# A nanobody on the helices of a CsbD-like protein

The surface this nanobody covers is largely helical, a mixture of small side chains, hydrophobic groups and charges. It belongs to a CsbD-like domain-containing protein from Alphaproteobacteria. All structures and binding outcomes here are computed predictions, with no experimental measurement behind them.

Target sequence: MNALDDLKADLVKLRGEAEVQVHLATMEAKQEWGNIEAKWNRFVAEAGLHKSGEEIGTALQNLGNELRDAYRRLKKAL

Starting nanobody: QVQLQESGGGLVQPGGSLRLSCAASGDTSSIGSVGWYRQAPGHQRELVAVKGTLGFAGYTESVKGRFTISRDNARKMVYLQMNSLKPEDTAVYYCNAVPWSGDILDIDFYAYWGQGTQVTVSS

Numbering is sequential along each chain, with no antibody scheme. In the starting model, the binder's CDR2 loop lies across the target's Glu19, Met27, Lys30 and Trp33, while CDR3 reaches Lys8, Val12, Trp40 and Val44. Between them, the target's Asn41 hydrogen-bonds to the binder's Ser33, Tyr37 and Asn96.

Every swap is in the binder. Each candidate is built on and compared with the incumbent, the best design so far.

## Candidate 1: p.Phe109Arg

This swap is predicted to be strongly deleterious. In the incumbent, Phe109 of CDR3 sits against the target's Val12, Trp40, Phe43, Val44 and Lys8. With arginine, the binder can no longer be placed reliably. A flexible, charged side chain is probably a poor substitute for a ring on this mostly hydrophobic patch.

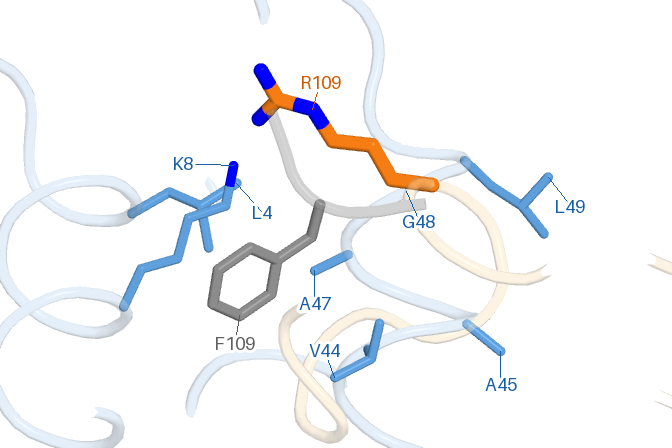
p.Phe109Arg overlaid on the earlier pose near the target's Lys8, Val44 and Ala47, with the old side chain gray, the new one orange and target residues blue. Each close-up shows one of several predicted models, with close polar atoms joined by dashes; the text goes by what most predictions agree on, which may be fewer bonds.

## Candidate 2: p.Leu54Pro

The predicted effect is neutral, so the incumbent stays. Leu54 in CDR2 touches the target's Glu19, Val22, His23 and Trp33, and proline keeps all but His23. The binder's neighboring Thr53 loses hydrogen bonds to Glu19 and Trp33, apparently at little net cost.

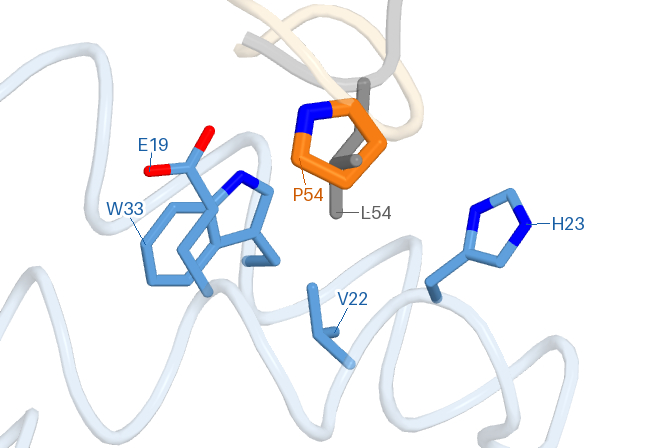
p.Leu54Pro beside the target's Glu19, Val22, His23 and Trp33.

## Candidate 3: p.Phe56Leu

The change is predicted to be neutral and is not kept. Phe56 in CDR2 rests on the target's Met27 and Lys30, whereas leucine meets Lys30 and Trp33. Backbone hydrogen bonds from the binder's Thr53 to Trp33 and Trp100 to Arg15 also go. One hydrophobic contact seems about as useful as another here.

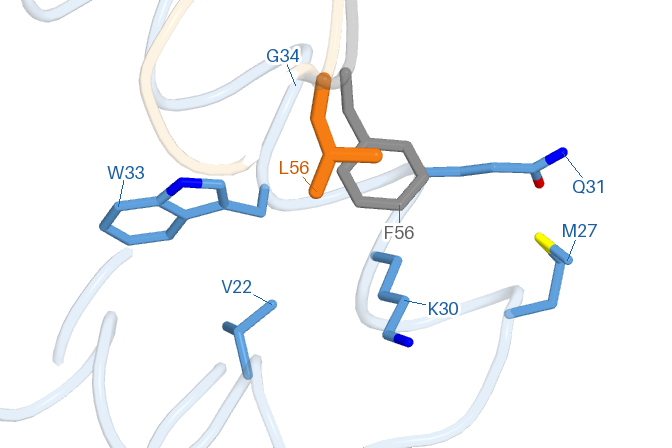
p.Phe56Leu among the target's Met27, Lys30 and Trp33.

## Candidate 4: p.Trp100Arg

Predicted to be beneficial, this candidate becomes the incumbent. Trp100 in CDR3 hydrogen-bonds to the target's Arg15 through its backbone, and the arginine makes no consistent target contact in this model. The contacts therefore do not explain the gain, although arginine generally tolerates solvent better than a large indole ring does.

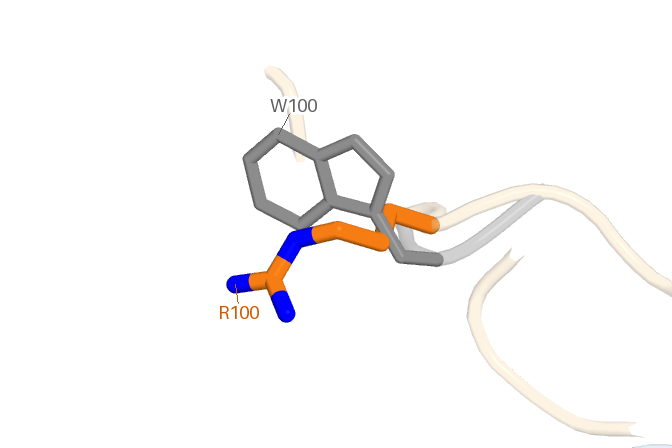
p.Trp100Arg, with no target residue close enough to draw.

## Candidate 5: p.Val50Asn + p.Ser101Trp + p.Phe109Lys

The combination is predicted to be severely deleterious. In the incumbent, Val50 of CDR2 contacts the target's Ala38 and Asn41, Ser101 of CDR3 grazes Arg15, and Phe109 covers the hydrophobic patch. The variant yields no dependable complex. Lysine at 109 is a natural suspect after candidate 1, but the swaps cannot be separated.

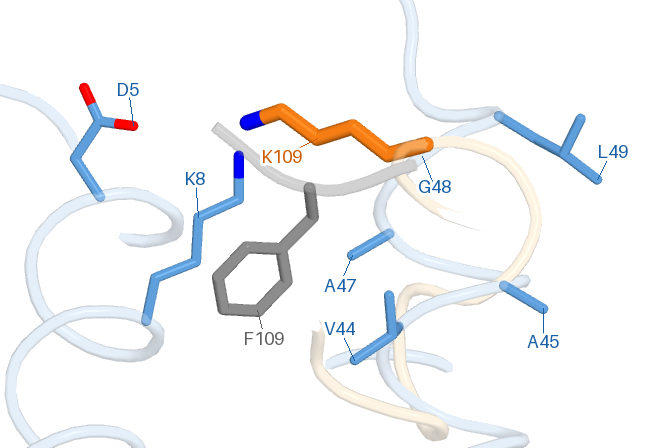
p.Phe109Lys overlaid on the earlier pose near the target's Lys8, Val44 and Ala47.

## Candidate 6: p.Val50Thr + p.Phe56Asn + p.Gly58Ile

Together these are predicted to be beneficial, and all are carried forward. Thr50 keeps valine's contacts with the target's Ala38 and Asn41 and adds a hydrogen bond to the Ala38 backbone. Asn56 trades packing against Met27, Lys30 and Gln31 for a bond from its own backbone to Asn35. Ile58 lies against Ala38 and Lys39, where glycine offered almost nothing.

The binder also shifts. Its framework Tyr37 gains the target's Asn41 backbone and Ala45, Leu47 moves from Ala38 to Arg42, and Thr53 releases Glu19. A closer fit along this helix may explain the gain, though no single swap can claim it.

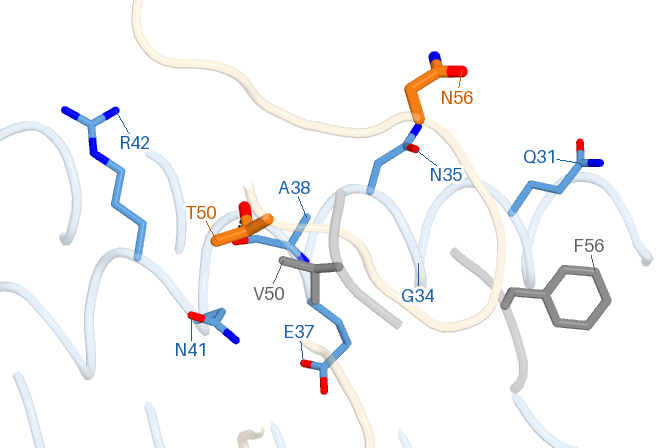
p.Val50Thr + p.Phe56Asn near the target's Asn35, Ala38 and Asn41.

## Candidate 7: p.Val34Thr + p.Gly35Lys

A heavily deleterious effect is predicted. Both original CDR1 residues only skim the target's Asn41, yet replacing them leaves the binding mode unresolved. Threonine is about the size of valine, so crowding by the long lysine is the likelier cause, though this pair cannot establish that.

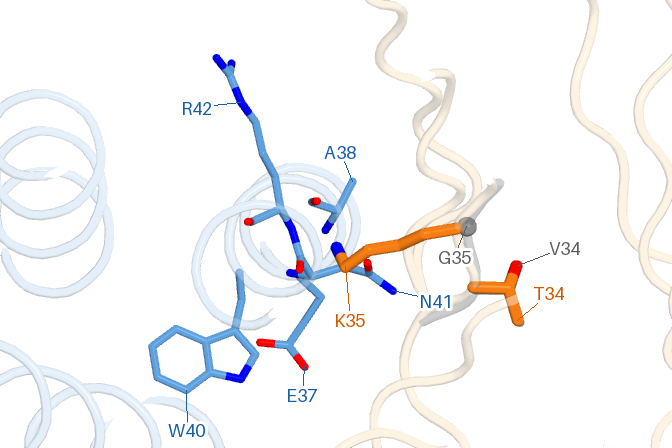
p.Val34Thr + p.Gly35Lys overlaid on the earlier pose near the target's Glu37, Trp40 and Asn41.

## Candidate 8: p.Val98Ile + p.Phe109Leu + p.Tyr110His

These CDR3 swaps are predicted to be strongly deleterious. Ile98 adds the target's Val44 to valine's Asn41 contact, and His110 stays as peripheral as tyrosine. Leu109 keeps Lys8, Trp40 and Val44 but misses Val12, Phe43 and Ala47. The binder's Ser101 and Asp108 also let go of Arg15 and Val12, respectively. Leucine may cover too little of the patch, although it is not tested alone.

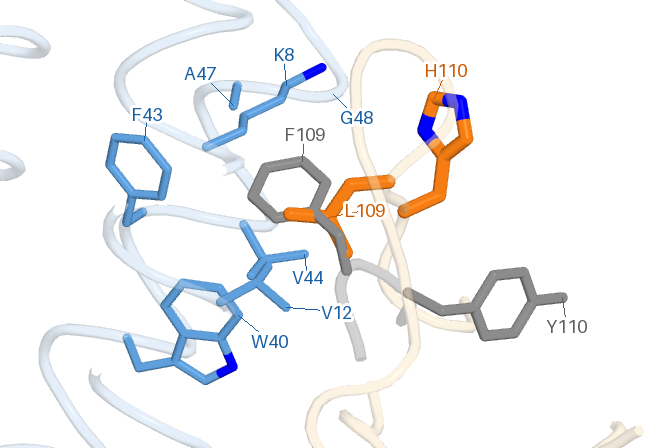
p.Phe109Leu + p.Tyr110His near the target's Val12, Trp40, Phe43 and Val44.

## Candidate 9: p.Ser101Ala + p.Ile107Leu

This pair is predicted to be beneficial and takes over as incumbent. Ala101 lies against the target's Arg15 and Glu19 as serine did, but without the backbone hydrogen bond to Glu19. Neither residue at 107 engages the target consistently. The contacts offer no explanation, and the gain might come from the conformation of CDR3 itself.

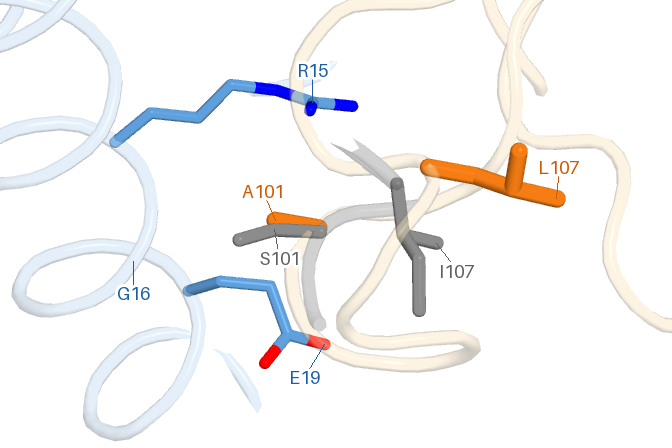
p.Ser101Ala + p.Ile107Leu with the target's Arg15, Gly16 and Glu19.

## Candidate 10: p.Gly55Trp + p.Tyr110Arg

Here the prediction is sharply deleterious. Gly55 in CDR2 just brushes the target's Gln31 and Asn35, while tryptophan spreads over Gly34, Glu37, Ala38 and Asn41. Position 110 remains marginal. The binder moves, gaining Lys8 and Ala9 through its Leu107 but breaking the hydrogen bonds from its Tyr37 to Asn41 and Thr50 to Ala38. The new contacts seem to displace more useful ones.

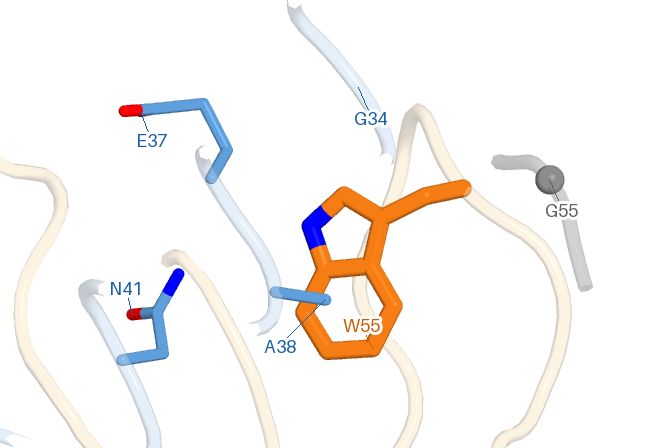
p.Gly55Trp by the target's Gly34, Glu37, Ala38 and Asn41, with the old binder overlaid on the new pose.

## Candidate 11: p.Arg100Pro

Proline is predicted to be highly deleterious. In the current incumbent, Arg100 forms a salt bridge with the target's Glu19, and proline has no lasting contact to replace it. The binder repositions, its Tyr37 leaving Asn41 and Arg42 for Glu46. Lost charge pairing and a constrained CDR3 backbone could both contribute.

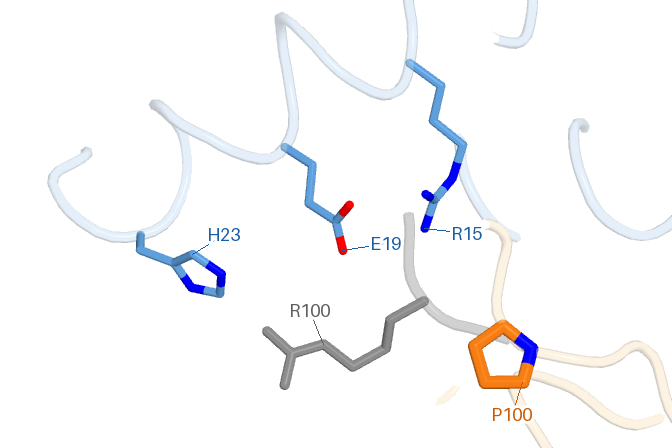
p.Arg100Pro near the target's Arg15, Glu19 and His23.

## Candidate 12: p.Val34Leu + p.Leu54Gln

The pair is predicted to be deleterious. Leu34 remains at the fringe of the target's Asn41, like valine. Leu54, which now rests against Lys30 and Gln31, gives way to a glutamine that only glances off that helix. Since proline was tolerated earlier, position 54 may simply prefer a nonpolar group, but the swap at 34 could also be responsible.

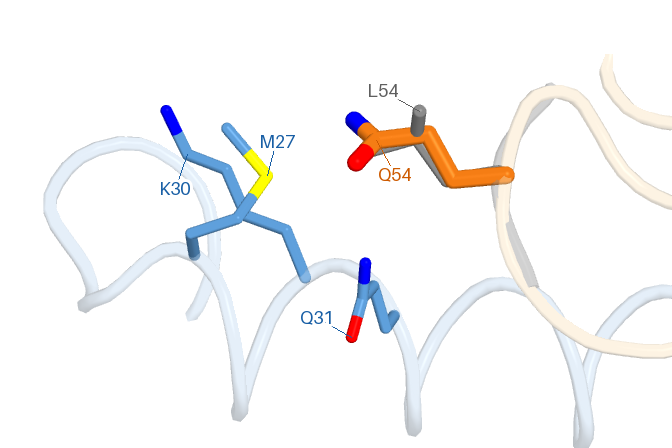
p.Leu54Gln beside the target's Met27, Lys30 and Gln31.

## Candidate 13: p.Ser33Pro

This one is predicted to be neutral and is set aside. Ser33 in CDR1 hydrogen-bonds to the target's Asn41. Proline bonds to the same residue through its backbone and lays its ring against Glu37 and Asn41, which plausibly compensates for the missing hydroxyl.

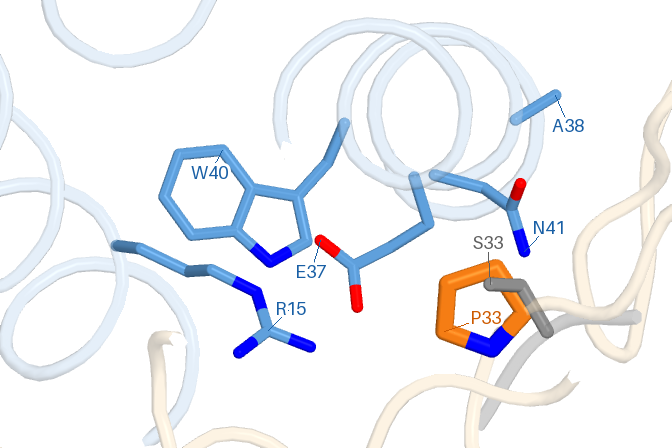
p.Ser33Pro near the target's Glu37 and Asn41.

## Candidate 14: p.Gly52Asn

The swap is predicted to be markedly deleterious, with a large loss. Gly52 in CDR2 makes only slight contact with the target's Gly34 and Ala38, and asparagine does little more near Trp33, Gly34 and Glu37. Despite new contacts elsewhere, the binder's Thr50 loses Ala38 and its Leu54 loses Gln31. Glycine probably lets the loop sit close to the helix.

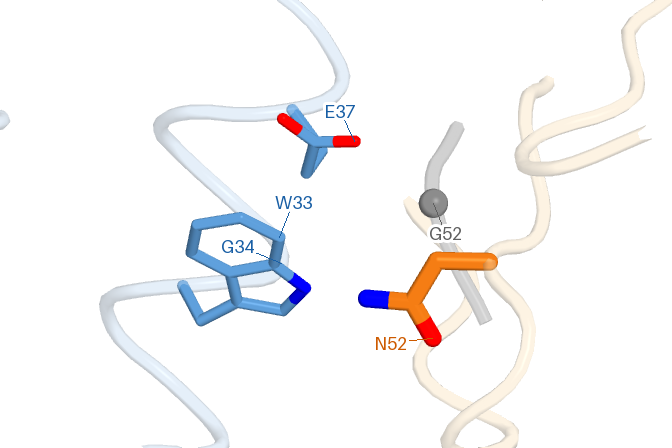
p.Gly52Asn facing the target's Trp33, Gly34 and Glu37.

## Candidate 15: p.Asn56Phe

Restoring the starting residue is predicted to be strongly deleterious. Asn56 bonds through its backbone to the target's Asn35, whereas phenylalanine returns to Met27 and Lys30. The binder shifts, and although its Leu107 picks up Lys8 and Ala9, its Tyr37 loses the hydrogen bonds to Asn41 and Arg42. Asparagine thus matters in this background, perhaps because the ring draws CDR2 toward a competing position.

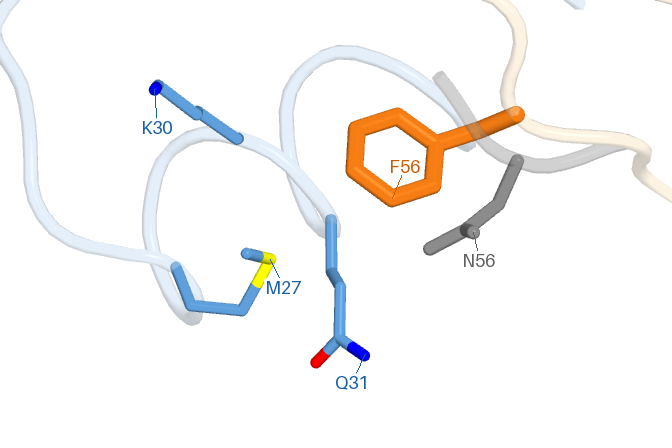
p.Asn56Phe by the target's Met27, Lys30 and Gln31, with the old binder overlaid on the new pose.

## Candidate 16: p.Gly55Leu + p.Val98Tyr + p.Phe109Tyr

All together, these are predicted to be severely deleterious. They enlarge Gly55 near the target's Asn35 and Val98 against Asn41, and add a hydroxyl to the ring on the hydrophobic patch. No trustworthy arrangement emerges. Crowding is plausible, but it cannot be pinned on one position.

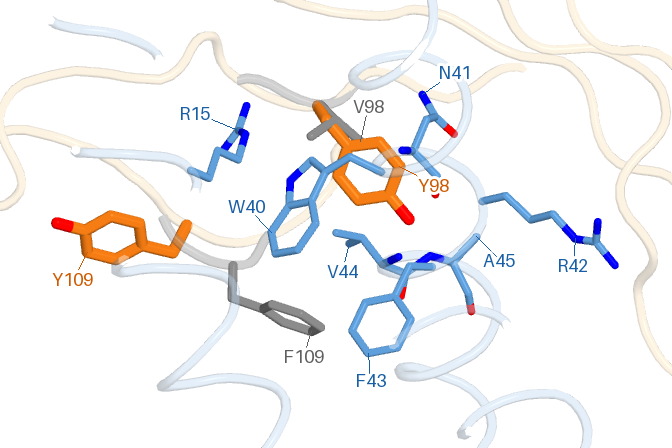
p.Val98Tyr + p.Phe109Tyr overlaid on the earlier pose near the target's Trp40, Asn41, Phe43 and Val44.

## Candidate 17: p.Gly35Ser

The predicted result is strongly deleterious. Serine forms a hydrogen bond to the target's Asn41, which glycine scarcely reaches, and CDR2 finds new contacts. However, the binder's Tyr37 loses its bonds to the Asn41 and Arg42 backbone, and its Thr50 loses the bond to Ala38. Taken with candidate 7, this suggests that even a small side chain at 35 disturbs the fit.

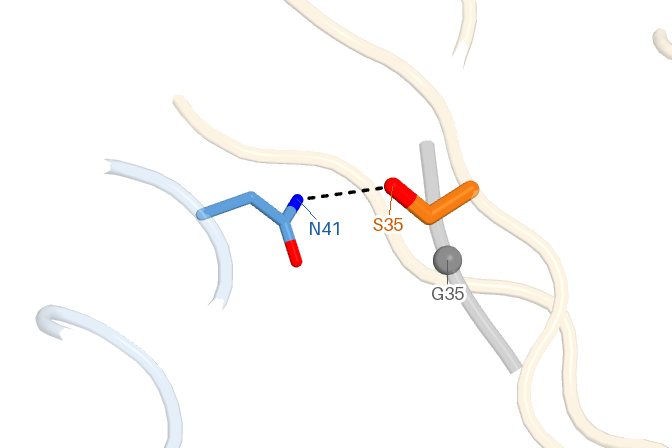
p.Gly35Ser beside the target's Asn41.

## Candidate 18: p.Ser33Gly

Glycine is predicted to be deleterious. The serine's hydrogen bond to the target's Asn41 disappears, and the binder's Tyr37 exchanges Asn41 and Arg42 for Glu46. Because proline kept a bond to Asn41 and was tolerated, holding that residue appears to matter more than having a hydroxyl.

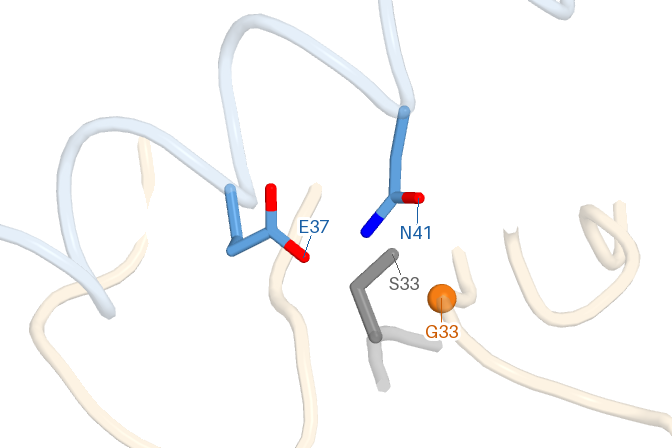
p.Ser33Gly near the target's Glu37 and Asn41.

## What this target wants

The best design is candidate 9, carrying p.Val50Thr + p.Phe56Asn + p.Gly58Ile + p.Trp100Arg + p.Ser101Ala + p.Ile107Leu. It is predicted to bind far better than the start, with a confidently modelled interface.

Final nanobody: QVQLQESGGGLVQPGGSLRLSCAASGDTSSIGSVGWYRQAPGHQRELVATKGTLGNAIYTESVKGRFTISRDNARKMVYLQMNSLKPEDTAVYYCNAVPRAGDILDLDFYAYWGQGTQVTVSS

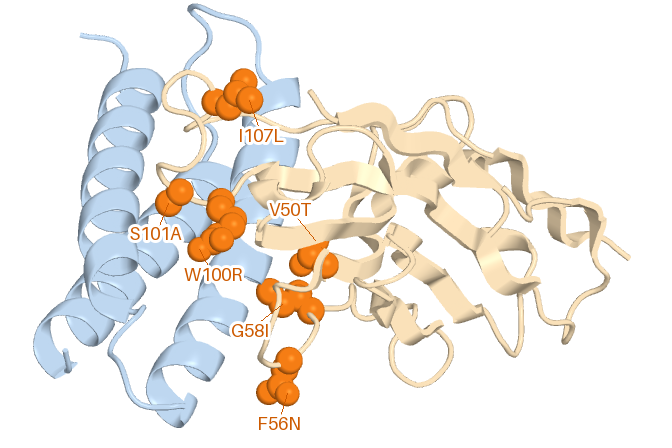
The final complex, with the target pale blue, the binder pale orange and side chains that differ from the start as orange spheres.

The predictions favor phenylalanine at binder position 109, covering the patch around the target's Val12, Trp40, Phe43 and Val44. Every candidate that replaces it fares much worse, though only arginine is tested alone.

They also favor polar partners for the target's Asn41, supplied by the binder's Ser33, Tyr37 and Asn96, with proline acceptable at 33. In CDR2, the preferred set is Thr50 bonding to the target's Ala38 backbone, Asn56 at Asn35 and hydrophobic Ile58 against Ala38 and Lys39. In CDR3, they favor Arg100 opposite the target's Glu19, with a small Ala101 alongside.

The models argue against charge at binder position 109, proline at 100, glycine at 33, and phenylalanine at 56 once Thr50 and Ile58 are in place. They favor keeping glycine at 35 and 52, and less certainly at 55. Above all, they disfavor new contacts that cost the binder's Tyr37 and Thr50 their hydrogen bonds to the target helix between Ala38 and Arg42.